# Tuning a minibinder against a plant lipid transfer protein relative

The surface this binder covers has two neighbouring parts: a helical patch of leucine and proline, and a loop where a proline sits between a glutamine and a glutamate. It belongs to a bifunctional inhibitor/plant lipid transfer protein/seed storage helical domain-containing protein from Mesangiospermae.

Target sequence: MVMKENKNLCNMNEDGLDACKPSVTQPEPTQPTTKCCEALTGADLQCLCSYKNSAELPLLGIDPTLAAALPKECNLTPPPNCSN

The 93-residue starting binder: PSEAEEELEKLERYGLYIRHLREQMEKFRRVFERIRRRPSRRDFELFFRYYDVLRDSIRLLLEAVRDNEEFRREAERYQRELEEIVRAARRLQ

Folding the sequences together gives this model.
């Protein structure tokens, strides 16, 4: 089953997460799209920050350093302690 | 949730991890083909940076699925492929 019914993570649905994935995946991340940045604007960035040290990110193909940098790429203010 | 339901959810999660690794290995193969076709210092640096990422991801995957022999064997197959590609890339340098 491709549908992931419980994919609202930190106020991002699966479409938002998928839109941002190319910007947080090695080897050649792309600039975030408008769709990705709109999804981040509505997201709970502090909630997303809690995953920065999670083993789940690399297991799902997400580079933690790129993910931490993404809010700045969208002109958003990252939460404290998420930019180190 | 019953023990059987918890086991099914775990196996679905393991399948997701393997699917993402497969996708990353495909990208890694494409980076390797780029350096094979047109060697450049920048692309070799990109390749080895990506190798380090995948090597560490596979180590995490092997630990995460260690209780399931089938998933462990599949992750080990990708680990062997990763190392074979790296050896081939080192011969091009």
């Amino acid at each position: 089953m491709v549908m992931k019914e419980n994919k609202n993570l930190c106020n991002m649905n699966e479409d938002g997460l998928d839109a941002c994935k190319p910007s947080v995946t090695q080897p050649e991340p792309t600039q975030p799209t408008t769709k990705c940045c709109e999804a981040l604007t509505g997201a709970d960035l502090q909630c997303l920050c809690s995953y920065k040290n999670s083993a789940e990110l690399p297991l799902l193909g997400i580079d933690p350093t790129l993910a931490a940098a993404l809010p700045k790429e969208c002109n958003l203010t990252p939460p404290p302690n998420c930019s180190n | 949730p019953s023990e059987a339901e918890e086991e099914l959810e775990k196996l679905e999660r393991y399948g997701l991890y393997i699917r993402h690794l497969r996708e990353q290995m495909e990208k890694f193969r494409r980076v390797f083909e780029r350096i094979r076709r047109r060697p450049s210092r920048r692309d070799f640096e990109l390749f080895f940076r990506y190798y380090d990422v995948l090597r560490d991801s596979i180590r995490l995957l092997l630990e995460a699925v260690r209780d399931n022999e089938e998933f462990r064997r599949e992750a080990e197959r990708y680990q062997r492929e990763l190392e074979e590609i790296v050896r081939a890339a080192r011969r091009l340098q």

Every structure and binding outcome here comes from prediction, with nothing measured experimentally.

Initially, binder helices 1 and 2 lie across the target's P58, L59 and L60 patch and its Q26, P27 and E28 loop, with hydrogen bonds to target K21 and E56. Each variant is built on and compared with the working design, the best so far, and its substitutions carry forward only if it outperforms that design.

## L46W/L61W

On helix 2, binder L46 rests against target P27 and E28, while binder L61 meets target L59. Turning both into tryptophan brings a large predicted loss. No reliable pose emerges. The bulky rings may not fit, although either could be responsible.

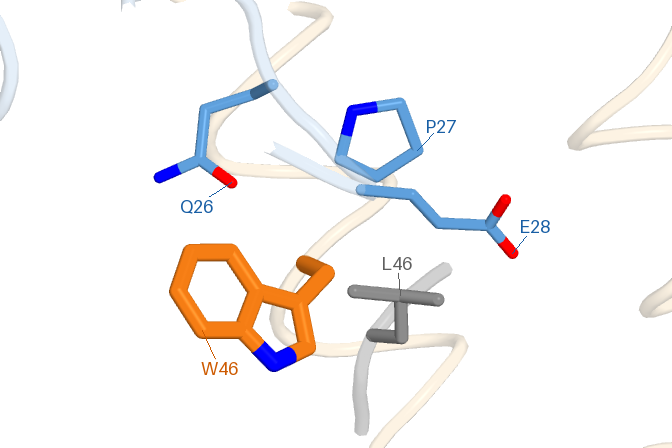
L46W beside target Q26, P27 and E28, with the old side chain gray, the new one orange and target residues blue. The close-ups each come from a single predicted structure, whose polar contacts are dashed; the text follows the consensus of the predictions, so the two can differ.

## R34I

Binder R34, on helix 1, forms a salt bridge with target E28. With isoleucine here, the variant underperforms badly in silico and cannot be placed with confidence. A short hydrocarbon cannot pair with glutamate, which probably removes an anchor on the loop.

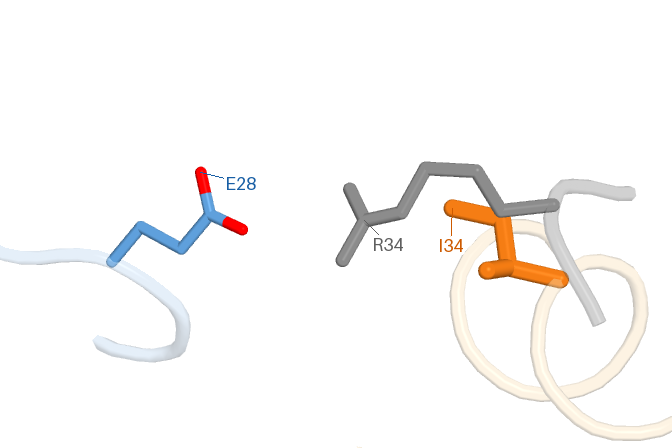
R34I near target E28.

## Y50F/V53N/L61N

Along helix 2, binder Y50 lies against target Q26 and P27, binder V53 grazes target Q26, and binder L61 meets target L59. The variant comes out about level and is not kept.

F50 and N61 preserve the old contacts, and N53 settles against target Q26. Elsewhere, binder Q24 and S57 gain hydrogen bonds to the target backbone, while binder L16 leaves target L60. These changes may offset one another.

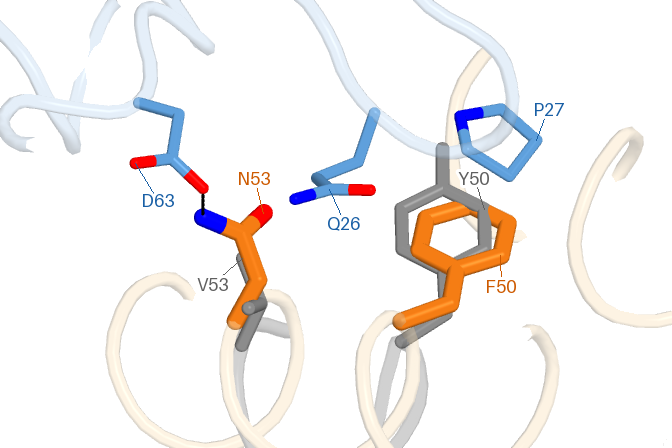
Y50F/V53N with target Q26, P27 and D63.

## V31I

Binder V31, on helix 1, only brushes target P27. Isoleucine leaves the prediction essentially unchanged, so valine stays. The extra methyl group does make fuller contact with the proline, apparently to little effect.

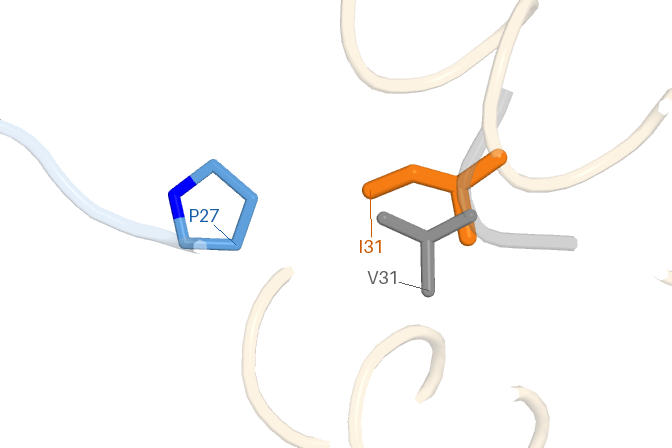
V31I beside target P27.

## H20W

On helix 1, binder H20 hydrogen-bonds to target K21 and leans on target L60. Tryptophan produces a large predicted loss, with no dependable binding arrangement. Its double ring is probably too big for this site and cannot accept a hydrogen bond from lysine as histidine can.

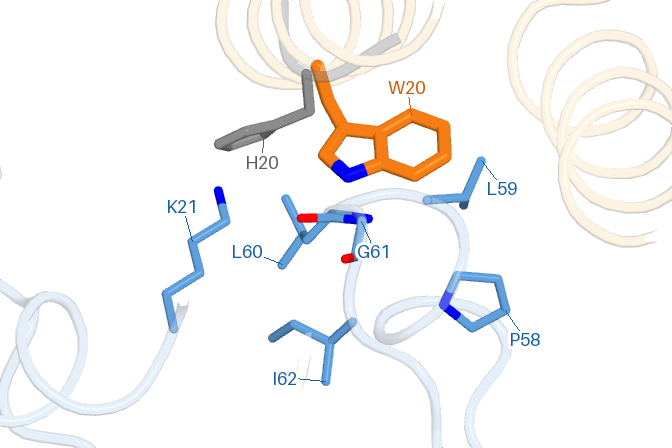
H20W overlaid on the earlier pose, with target K21, P58, L59, L60, G61 and I62.

## H20N

The same histidine, between target K21 and L60, now becomes asparagine. This variant outperforms the starting binder in silico and becomes the working design.

N20 keeps both the hydrogen bond and the leucine contact, so the contacts alone do not explain the gain. A compact amide may do the same job with less crowding.

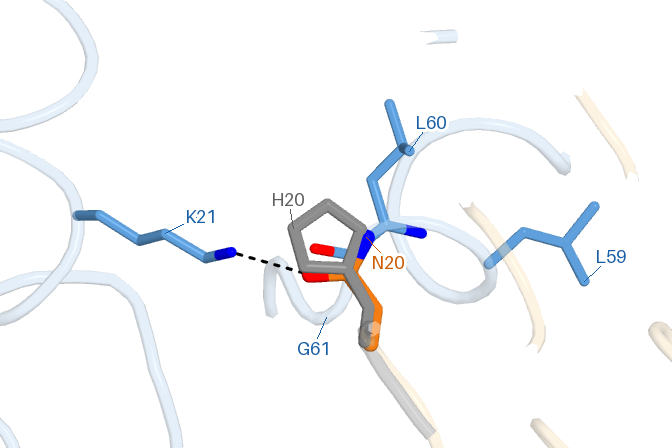
H20N among target K21, L59, L60 and G61.

## Y17L/S57F

Binder Y17, on helix 1, hydrogen-bonds to target E56 and nestles against target E56, L59 and L60. Binder S57, on helix 2, skims target P58 and L59. The pair underperforms by a wide margin in silico, leaving the pose uncertain. Leucine lacks tyrosine's hydroxyl and broad ring, while phenylalanine may crowd the patch; their effects cannot be separated.

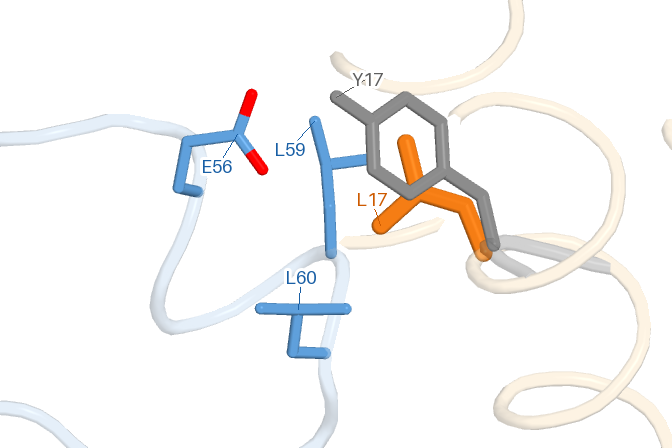
Y17L overlaid on the earlier pose, with target E56, L59 and L60.

## R34F

Phenylalanine replaces binder R34, the salt-bridge partner of target E28. The predicted loss is large, and no convincing complex forms. Two differently shaped hydrophobic residues have now fared alike, suggesting that this pose depends on arginine's charge or polar reach.

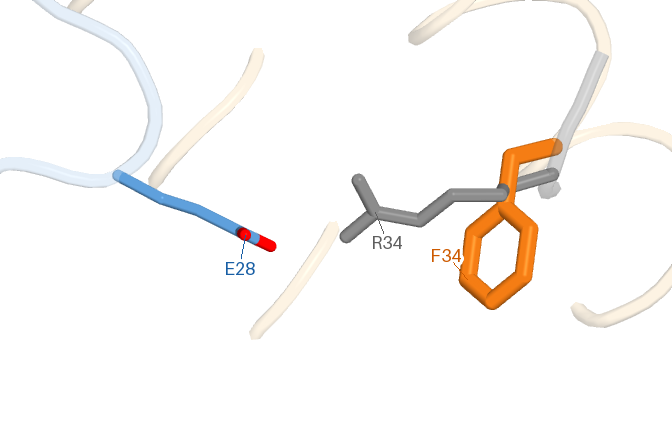
R34F near target E28.

## E9T/N20Y/L61I

Binder E9, on helix 1, has no consistent target partner, binder N20 engages target K21 and L60, and binder L61 touches target L59. Together the substitutions underperform severely in silico, without a trustworthy pose. N20Y is a plausible culprit, given tryptophan's result there, but it is not tested alone.

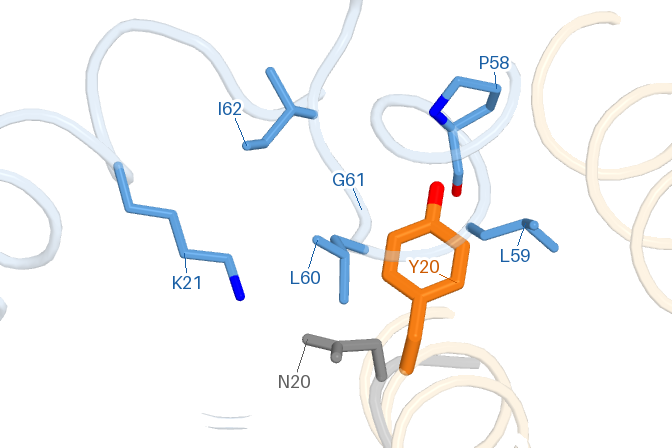
N20Y overlaid on the earlier pose, with target K21, P58, L59, L60, G61 and I62.

## R13F/L16E/Y17R

On helix 1, binder R13 grazes target E56, binder L16 covers target L60, and binder Y17 spans target E56, L59 and L60. A large predicted loss follows, and the binder's placement is unresolved. Putting two charges against the target's leucines is probably costly, since charged groups must shed water to be buried. R13F may also contribute.

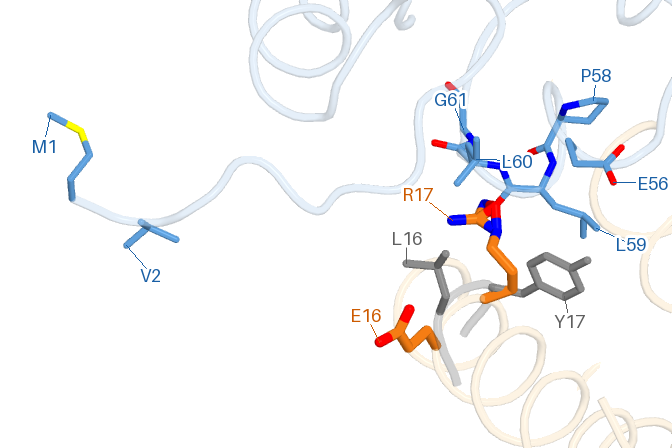
L16E/Y17R facing target residues including E56, P58, L59 and L60.

## Y50R/V53A

Binder Y50 sits against target Q26 and P27, with binder V53 lightly touching that glutamine. The variant strongly underperforms in silico and yields no reliable pose. Because the earlier variant containing F50 holds level, an aromatic face against the proline may be what matters, though shortening V53 could also hurt.

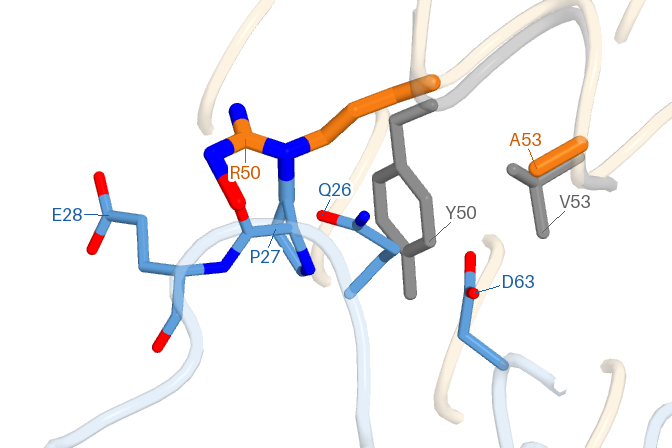
Y50R/V53A with target Q26, P27, E28 and D63.

## L60Y/A64E

The binder's own L60, on helix 2, contacts target P58, and binder A64 just reaches target L59. Here the result is a predicted loss.

Binder Y60 lies against target A55 and L59 instead, and E64 finds no lasting partner. Binder S57 gains a hydrogen bond to the target backbone, but binder Y17 loses its hold on target E56. That disruption on the neighbouring helix may outweigh the new contacts.

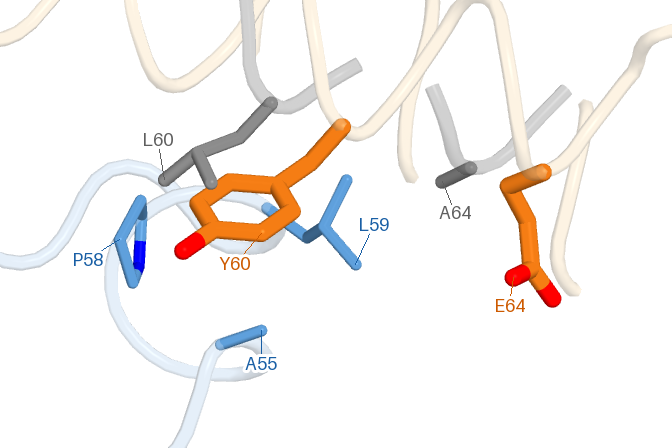
L60Y/A64E near target A55, P58 and L59.

## Q24P/S57R/R59E

Binder Q24, on helix 1, brushes target T25, Q26 and G61. On helix 2, binder S57 skims target P58 and L59, while binder R59 has no regular contact. The combination gives a predicted gain, and all three substitutions join H20N in the working design.

R57 lies against target P58 and G61, whereas P24 and E59 make no sustained contact. The pose also shifts. Binder R49 reaches target P27 as binder L46 leaves it, and binder Y50 trades target Q26 for contact and a hydrogen bond with target E28. The binder's R34 salt bridge disappears, perhaps because Y50 now holds that glutamate. Arginine's long side chain at 57 may cover the patch better, but proline could also reshape helix 1, so the credit belongs to the set.

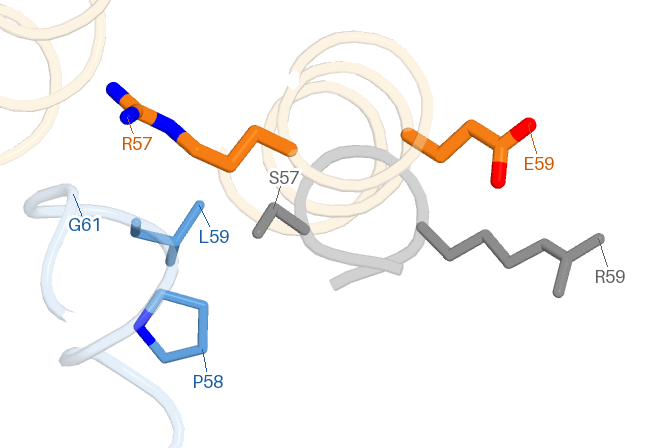
S57R/R59E with target P58, L59 and G61.

## V86H

Binder V86 sits on helix 3, away from the target. Histidine makes no appreciable difference in silico and is not retained. It also stays clear of the target, and although binder N20 loses its contact with target L60, this has no evident cost.

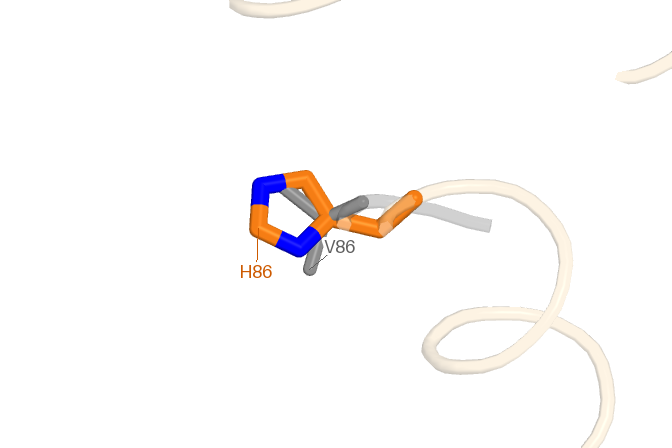
V86H, with no target residue close enough to draw.

## R13N

Binder R13 has only a glancing contact with target E56. With asparagine, the prediction is about even, so arginine remains. N13 has no stable partner, suggesting that the original contact contributes little.

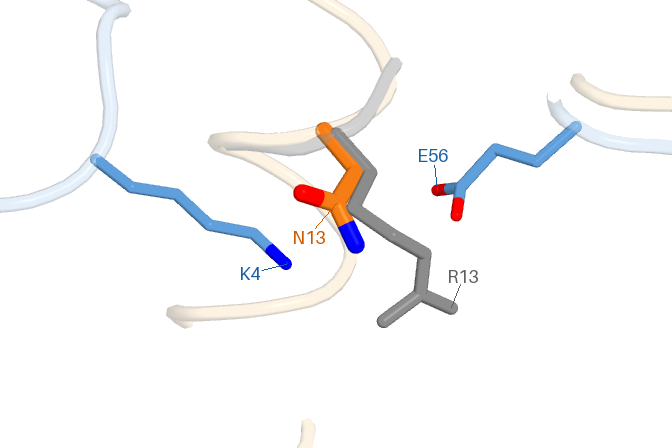
R13N with target K4 and E56.

## L16I/L21I

On helix 1, binder L16 rests on target L60, while binder L21 has no persistent target contact. The double isoleucine variant outperforms the working design in silico and replaces it.

I16 only grazes target L59 and L60, and I21 remains off the interface. Binder Y17 loses target L60, and binder A64 loses target L59. However, binder N20 now hydrogen-bonds to the backbone of target L59 and L60 and touches target G61. Moving the side-chain branches nearer the binder's backbone may let this asparagine seat better, though neither substitution is isolated.

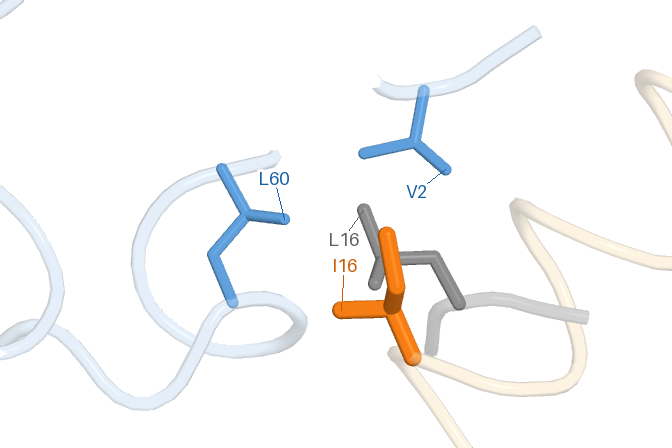
L16I near target V2 and L60.

## The final design

The best design overall carries L16I/H20N/L21I/Q24P/S57R/R59E. It shows a large predicted gain over the start, with a confidently modelled interface.

Final sequence: PSEAEEELEKLERYGIYIRNIREPMEKFRRVFERIRRRPSRRDFELFFRYYDVLRDRIELLLEAVRDNEEFRREAERYQRELEEIVRAARRLQ

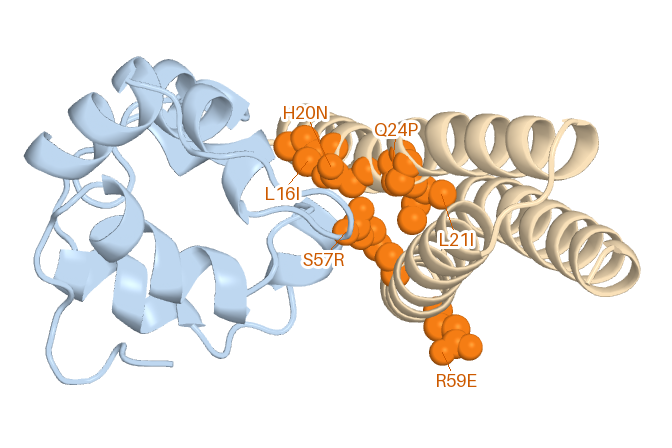
The whole final complex, with the target pale blue, the binder pale orange and side chains that differ from the start as orange spheres.

## What this target wants from a binder

At the helical patch, the predictions favor hydrophobic coverage supported by well-placed hydrogen bonds. Binder position 20 suits a small polar amide that reaches target K21 and the backbone of target L59 and L60. Tyrosine at binder position 17 covers target L59 while bonding to target E56. Binder R57 and L60 cover target P58 and L59, with the arginine also bonding to the proline's backbone. Binder L61 adds contact, although a variant with asparagine there holds level.

At the loop, the predictions favor an aromatic residue at binder position 50 against target P27, supported by binder L46, R49 and V53. They also favor a polar partner for target E28: binder R34 in the initial pose, or binder Y50 after the shift.

The clearest choices to avoid are tryptophan at binder position 20 and hydrophobic replacements for R34 while its salt bridge is in use. Predicted losses from combined substitutions also caution against replacing Y17, putting charges at binder positions 16 or 50, and adding large rings at binder positions 20, 46, 57, 60 or 61.